# A nanobody against a Flavobacteriales DUF493 protein

The starting design is a 118-residue nanobody that lies across the strands and neighbouring loops of a DUF493 domain-containing protein from Flavobacteriales. Every structure and binding outcome here is computed rather than measured.

Target: MEEFEGLKVQLEQTDFPQVYFFKFIVPNKNDNVARVSALYSSDTQVQMKPSSSGKFISMSAKQVMLSADEIISIYKKASAIEGIISL

Starting design: QVQLQESGGGLVQPGGSLRLSCIASGRIDDSYSMGWFRQVPGKERTFVSGIILANGYGYYVNSVKGRFTISRDRAKNTVYLQMNSLKPEDTAVYYCAALDRITLDDYWGQGTQVTVSS

The predicted pose of the binder on its target:
């Protein structure tokens, strides 16, 4: 099953541009924070919260998105990060 | 509180198979992701495979795709990792992990040794 097709259908029922809330959880490794942060424009503020053991980190951001395809592009890039959970 | 207990590790020849089990005690609901990490002495623990309990979606590090399969049994509160076509580089301690994606509480087992050697 194409994992983004359902999300795309839902997004296309909404108006653009919109502020979209991204939330990802990654294993807490040196480069993962930088890789998630690089998904966003340089103006985007990223909020971080470690898991109770510190072995995962939750990364949240709000960014103005111009289209459903633009949102899907971020999810596709995020999926290359090993162990990422997209919320 | 969640406690995790791994089993199924052991010594196996290259090309062989093992099935790891991780039994959870405590409440595990659809907010959880569960999975497996592995660690070689002197190196960081690295991701192997995970499963989203809400929908059963499994995901894998590239080096194990096609060889490893993650699955769950909701009735037994258990996650499995079927490891086929094992290679010496799969030798590691395998840790089960559970993460509540909402609260960010995470829980880990004590690990089970997998050794792939002739």
């Amino acid at each position: 099953m194409e994992e983004f097709e359902g999300l795309k259908v839902q997004l296309e029922q909404t108006d653009f541009p919109q502020v979209y809330f991204f939330k990802f959880i990654v294993p807490n490794k040196n480069d993962n924070v930088a890789r998630v942060s690089a998904l966003y424009s340089s103006d985007t503020q990223v909020q971080m919260k470690p898991s109770s053991s510190g072995k995962f980190i939750s990364m949240s951001a709000k960014q103005v998105m111009l289209s459903a395809d633009e949102i899907i592009s971020i999810y596709k890039k995020a999926s290359a990060i090993e162990g990422i959970i997209s919320l | 509180q969640v406690q995790l207990q791994e089993s199924g590790g052991g010594l196996v020849q290259p090309g062989g198979s093992l099935r790891l089990s991780c039994i959870a005690s405590g409440r595990i609901d659809d907010s959880y992701s569960m999975g497996w990490f592995r660690q070689v002495p002197g190196k960081e623990r690295t991701f192997v495979s995970g499963i989203i309990l809400a929908n059963g979606y499994g995901y894998y590090v590239n080096s194990v795709k096609g060889r490893f399969t993650i699955s769950r049994d909701r009735a037994k509160n258990t996650v499995y990792l079927q490891m086929n076509s094992l290679k010496p580089e799969d030798t590691a301690v395998y840790y089960c992990a559970a993460l509540d994606r909402i609260t960010l509480d995470d829980y880990w087992g004590q690990g089970t040794q997998v050794t792939v050697s002739s």

Numbering runs sequentially along each chain, without an antibody scheme. CDR3, the third variable loop, supplies the hydrogen bonds, to the target's S51–S53 loop, and lays side chains on target I25, F56 and I85. The framework joins in: F37 and W108 meet target F56, while F47 and V61 meet target E82.

Each mutant is built on and compared with the working design, the best so far. Its mutations are kept only if predicted binding improves.

## CDR3 and the neighbouring loops

Problem: In CDR3, R101 rests on target I25 and I85. L104 touches target I25, K49, S51 and S58, and its backbone hydrogen-bonds to target S52. What would you expect R101P/L104R to do to predicted binding?

Solution: Probably weaken it greatly, and no reliable bound structure emerges. Proline may distort the loop, while arginine brings positive charge toward target K49.

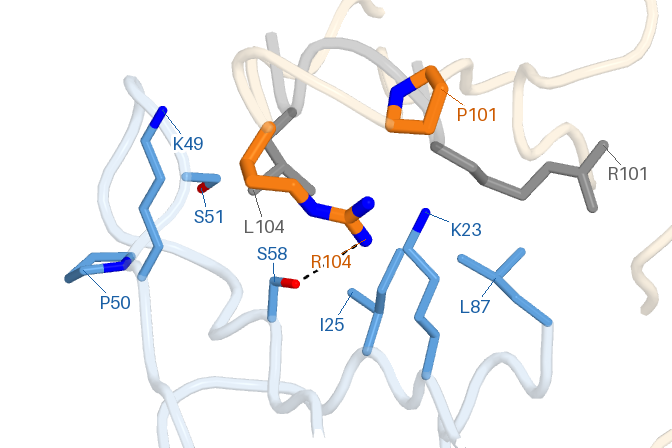
R101P/L104R near target I25 and K49, with old side chains gray, new ones orange and target residues blue. Dashes in these pictures mark polar contacts in a single prediction; only those that persist from model to model count as bonds in the text.

Problem: S33 in CDR1 grazes target I85, and the nanobody's G56 in CDR2 makes no lasting contact. Is S33M/G56N predicted to bind more strongly?

Solution: Yes, it appears to, and it becomes the working design. M33 reaches target F56 and I85, while N56 stays clear of the target. The added packing is visible, but we cannot tell which mutation brings the gain.

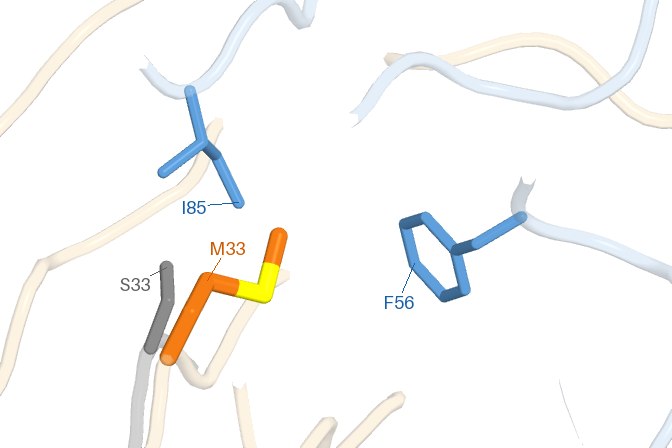
S33M with target F56 and I85.

Problem: I52 in CDR2 leans on target I85, and L104 lies between target I25, K49 and S58. Would you anticipate a drop in predicted binding from I52Y/L104F?

Solution: Yes, much weaker binding is predicted. Y52 keeps the I85 contact, and F104 adds target P50, F56 and I57. Yet M33 leaves target F56, Y59 leaves target G83 and R101 leaves target I25. The larger rings may shift the whole nanobody.

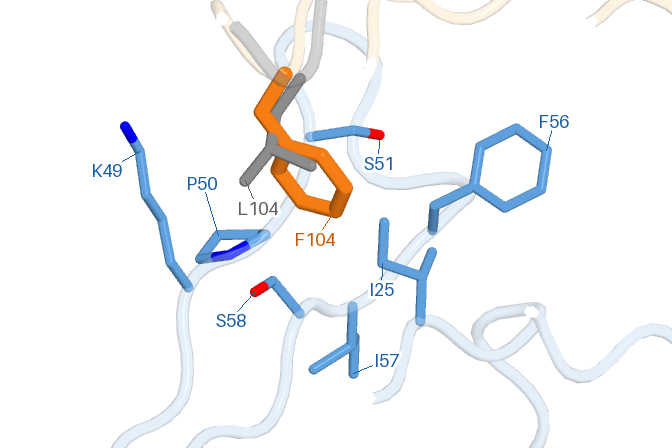
L104F with target I25, K49, P50, F56 and I57.

## The target's serine loop

Problem: R101 now touches target L87 as well as I25 and I85. D106 in CDR3 hydrogen-bonds to target S51, S52 and S53 and rests on F56. Can we order R101F/D106Q without expecting to lose binding?

Solution: No, predicted binding drops sharply, and the model cannot place the nanobody with confidence. Aspartate's short, charged side chain suits a cluster of hydroxyls and backbone amides. Longer, neutral glutamine may fit poorly, though F101 could also contribute.

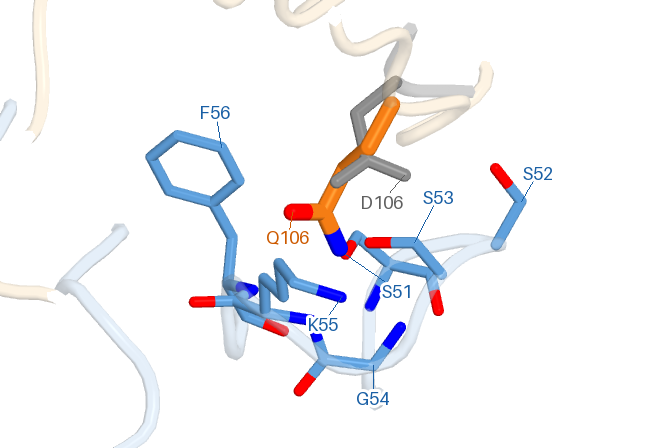
D106Q, overlaid on the earlier design's pose, with target S51–F56.

Problem: Y59 in CDR2 covers target G83, and D106 holds the serine loop. Does Y59T/D106P lose predicted affinity?

Solution: Yes, a great deal, with no dependable complex. Proline has neither a carboxylate nor a backbone NH, so it probably cannot sustain aspartate's hydrogen bonds.

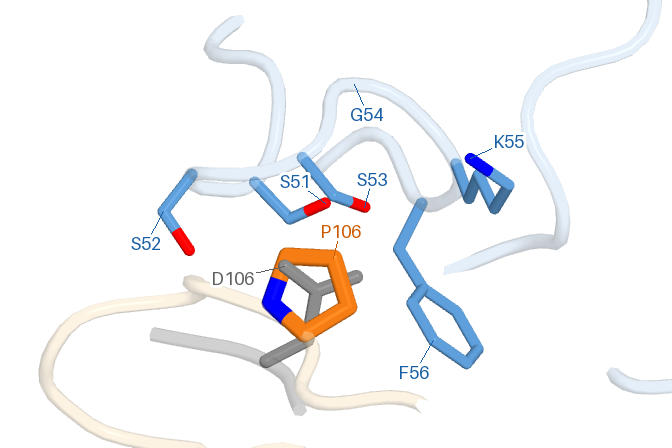
D106P, overlaid on the earlier design's pose, with target S51–F56.

## The hydrophobic patch and its edges

Problem: L99 in CDR3 sits on target I25 and F56, R101 on target I25, I85 and L87, and L104 by target K49 and S58. What should L99I/R101L/L104F do to predicted binding?

Solution: Probably weaken it severely. I99 retains only target F56 and L101 only L87, while F104 again spreads to P50, F56 and I57. Y59 trades target G83 for I85, M33 loses target F56, and F37 loses target P27. Even swaps among hydrophobic residues seem able to unseat the interface.

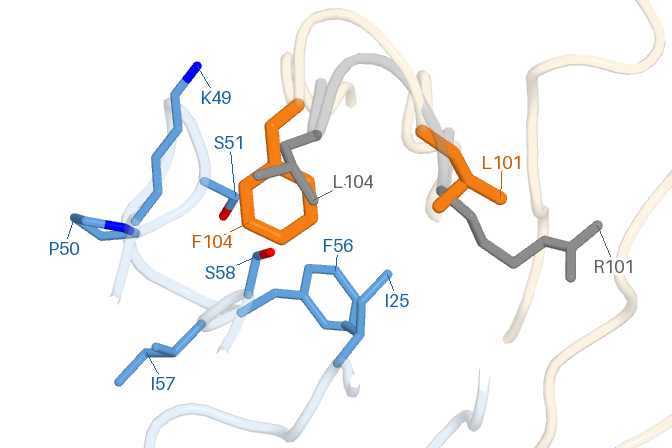
L104F and R101L with target I25, K49, F56 and S58.

Problem: L99 and R101 share target I25, with L99 also on F56 and R101 on I85 and L87. Is L99Q/R101Y predicted to bind more strongly?

Solution: No, it is predicted to bind far more weakly, and its placement is uncertain. Glutamine would put a polar amide against greasy side chains, a plausible cost whatever tyrosine does.

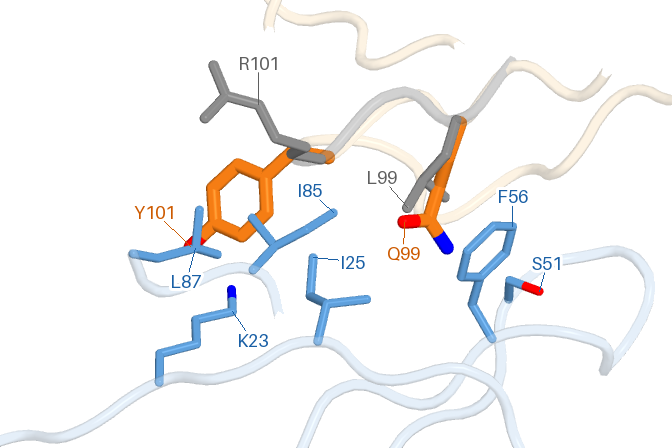
L99Q/R101Y, overlaid on the earlier design's pose, with target I25, F56, I85 and L87.

Problem: The nanobody's I52 touches target I85, and L99 bridges target I25 and F56. Would you expect I52Y/L99P to bind less well?

Solution: Yes, far less well, with no credible arrangement predicted. Proline likely shortens the reach of position 99 and constrains the base of CDR3. Y52, seen in an earlier setback, may share the blame.

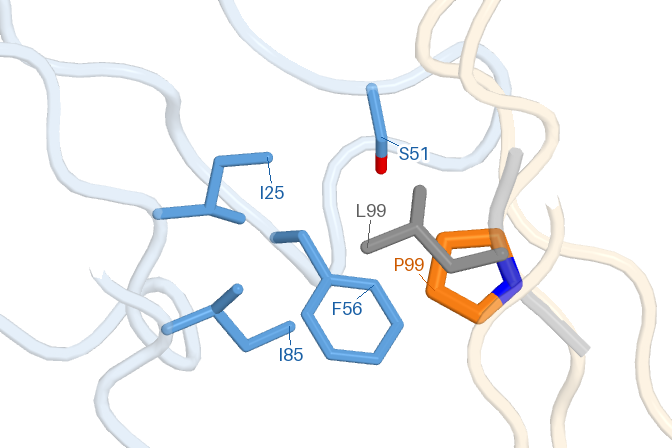
L99P, overlaid on the earlier design's pose, with target I25, F56 and I85.

Problem: L104 and D106 both contact target S51 and hydrogen-bond to S52. Can we order L104I/D106W and expect binding to hold?

Solution: No, binding is expected to fall steeply, and the prediction settles on no clear complex. Tryptophan is bulky and cannot accept hydrogen bonds as aspartate does. Isoleucine, branching nearer the backbone, may also fit differently from leucine.

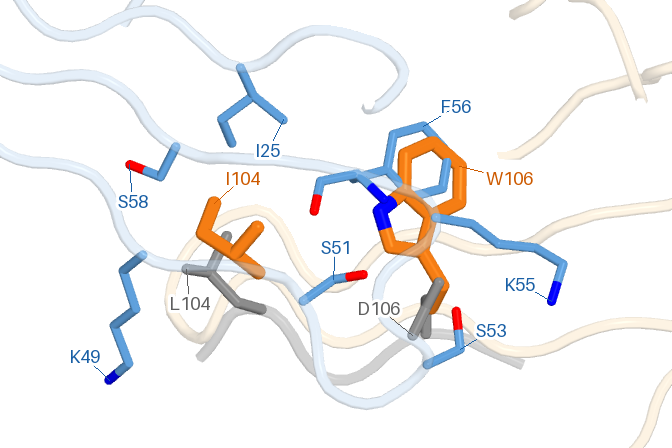
L104I/D106W, overlaid on the earlier design's pose, with target K49, S51, S53 and F56.

Problem: D30 in CDR1 and A54 in CDR2 have no stable partner on the target, while R101 lies on target I25, I85 and L87. Does D30S/A54I/R101L lose predicted affinity?

Solution: No, it gains predicted affinity and becomes the working design. S30 and I54 remain out of contact, and L101 rests on target I85. Leucine may suit this nonpolar patch better than charged arginine, but its share is unknown. R101L also appeared in a mutant predicted to be much weaker, so its companions evidently matter.

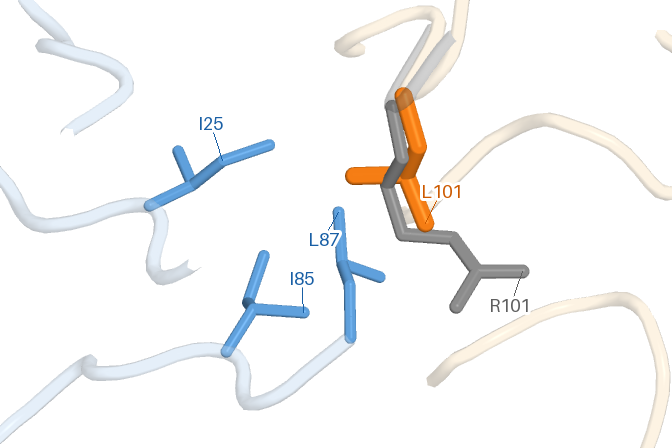
R101L with target I25, I85 and L87.

## CDR3 along the serine loop and strands

Problem: L99 meets target I25 and F56, and D106 meets F56 and the serines. What would you expect L99F/D106S to do to predicted binding?

Solution: Probably weaken it a great deal, and no trustworthy structure results. Serine can hydrogen-bond but lacks aspartate's reach and charge, and phenylalanine may crowd the space leucine fills.

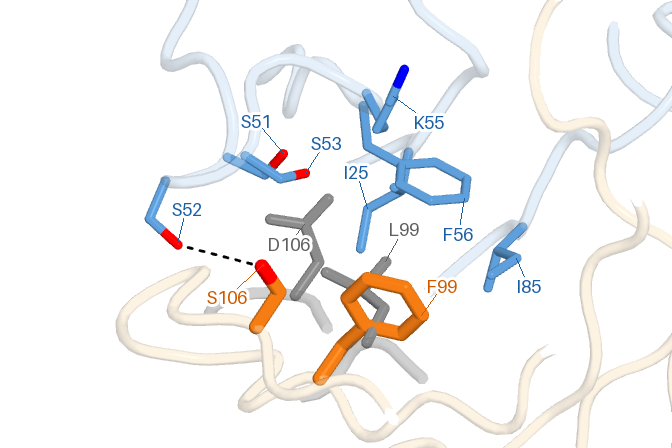
L99F/D106S with target I25, S51–S53 and F56.

Problem: L101 touches target I85, L104 lies on the strands at target I25 and S58, and D106 engages the serines. Is L101W/L104N/D106N predicted to bind more strongly?

Solution: No, it is predicted to bind much more weakly and finds no definite position. Added bulk at 101, polarity at 104 and lost charge at 106 could each be responsible.

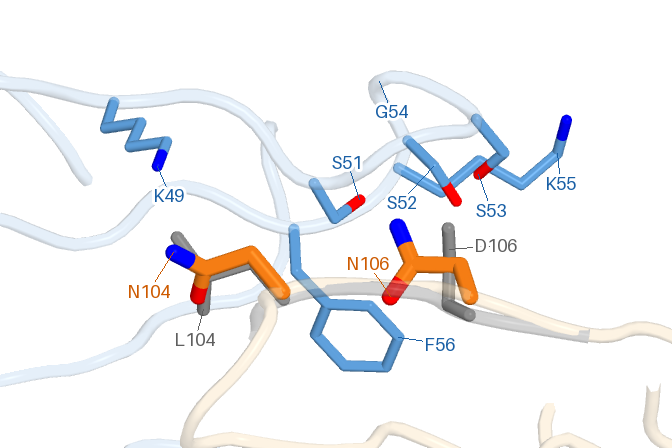
L104N and D106N, overlaid on the earlier design's pose, with target K49 and S51–F56.

Problem: M33 now rests only on target I85, D105 in CDR3 brushes target S52, and D106 bonds to the serine loop. Would you anticipate lower predicted affinity from M33V/D105S/D106N?

Solution: Yes, far weaker binding is predicted, without a convincing complex. Asparagine nearly matches aspartate in shape but turns an accepting oxygen into a donor. That may spoil the network, although D105S removes a negative charge too.

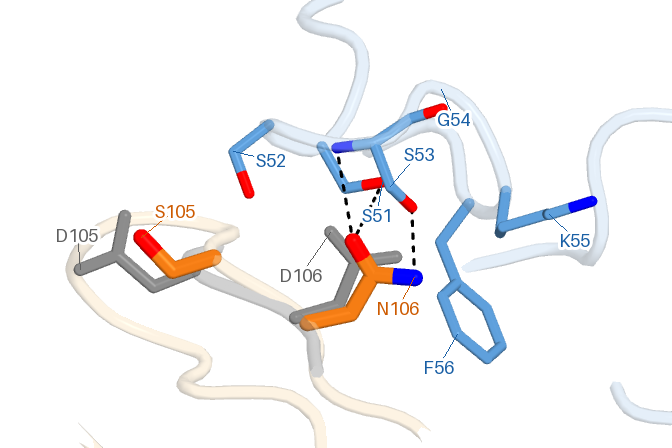
D105S and D106N with target S51–F56.

Problem: Y59 covers target G83, L104 spans target I25, K49, S51 and S58, and D105 skims target S52. Can we order Y59T/L104S/D105T without expecting a loss?

Solution: No, modelled binding drops a long way. T59 and T105 keep their predecessors' contacts, and S104 keeps the backbone bond, but it packs only against target K49. L101 leaves target I85, and F47 replaces F37 on target P27. Serine is probably too small to seat the loop.

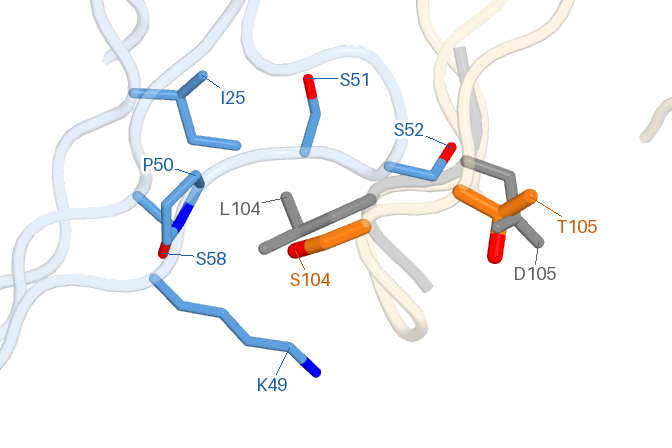
L104S and D105T with target I25, K49, S52 and S58.

Problem: L104 again lies by target I25, K49 and S58, with D105 just reaching target S52. Does L104F/D105E lose predicted affinity?

Solution: Yes, and the predicted loss is large. E105 settles against target S52 and F104 adds P50, F56 and I57, but F37 leaves target P27 and Y59 moves from target G83 to I85. Each F104 mutant gains contacts locally and sheds them elsewhere, suggesting that the ring is too large.

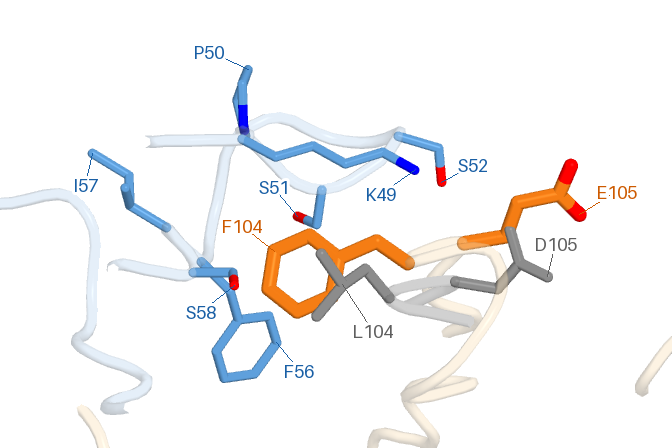
L104F/D105E with target P50, S52, F56 and I57.

Problem: L104 and D106 both hydrogen-bond to target S52, which D105 only grazes. What should L104H/D105R/D106N do to predicted binding?

Solution: Probably weaken it drastically, and the binding mode is unresolved. The loop loses its leucine and turns from negative to positive near target K49 and K55, which may repel it.

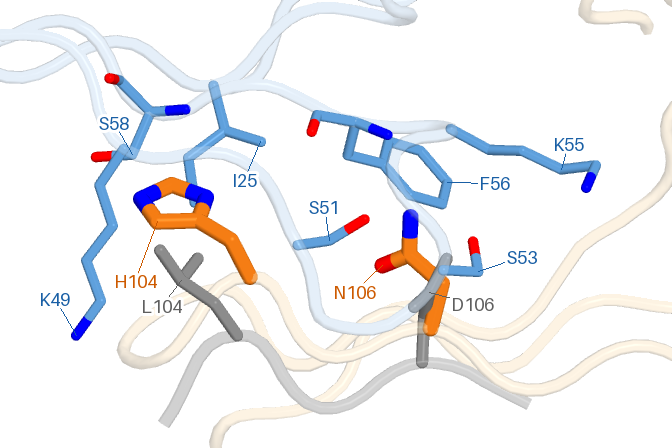
L104H and D106N, overlaid on the earlier design's pose, with target K49, S51, S53 and K55.

## CDR1 and CDR2 around target I85

Problem: M33 rests on target I85, while I54 makes no consistent contact. Is M33S/I54A, which restores both starting residues, predicted to bind more strongly?

Solution: Yes, it appears to, and both mutations are kept. S33 only skims target I85, A54 stays clear, and Y59 adds I85 to its contacts. The smaller residues may let CDR2 settle, though the contacts do not establish this. M33 and I54 each arrived in an improved mutant, yet neither is needed here.

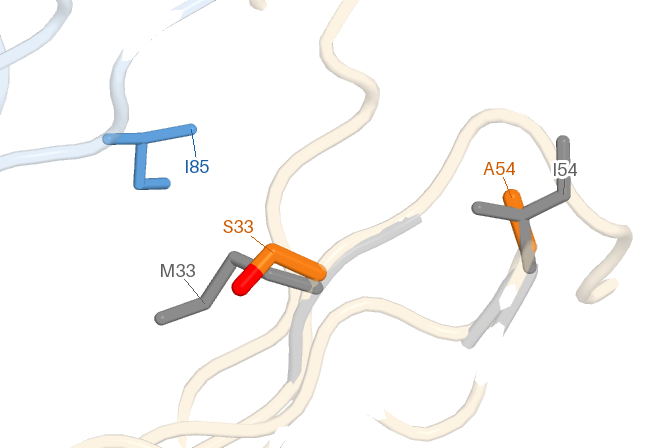
M33S/I54A with target I85.

## The whole interface

The best design overall is this last mutant, equivalent to the start plus D30S/G56N/R101L. It is predicted to bind far better than the start, with a confidently modelled interface. S30 and N56 make no steady target contact, so the contacts do not explain any part they play.

Final design: QVQLQESGGGLVQPGGSLRLSCIASGRIDSSYSMGWFRQVPGKERTFVSGIILANNYGYYVNSVKGRFTISRDRAKNTVYLQMNSLKPEDTAVYYCAALDLITLDDYWGQGTQVTVSS

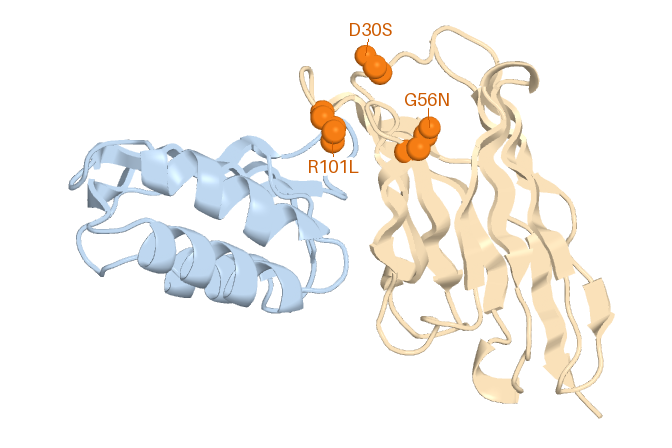
The final complex, with the target pale blue, the nanobody pale orange and side chains that differ from the start as orange spheres.

What does this target want? The predictions favor aspartate at 106 for the target's S51–S53 loop: every mutant replacing it fares far worse, even with asparagine. They favor leucine at 104, against target K49, S51 and S58, with its backbone bonded to S52. Leucines at 99 and 101 cover the hydrophobic patch of target I25, F56 and I85. Around this core, I52 and Y59 meet target I85, F37 and W108 meet target F56, and F47 and V61 meet target G83 and E82, respectively.

The predictions argue against proline or added aromatic bulk at these CDR3 positions, and against polar residues at 99 or 104. Since no mutation is tested alone, these preferences are inferences. Together they point to medium-sized aliphatic side chains on the patch and a carboxylate at the serines.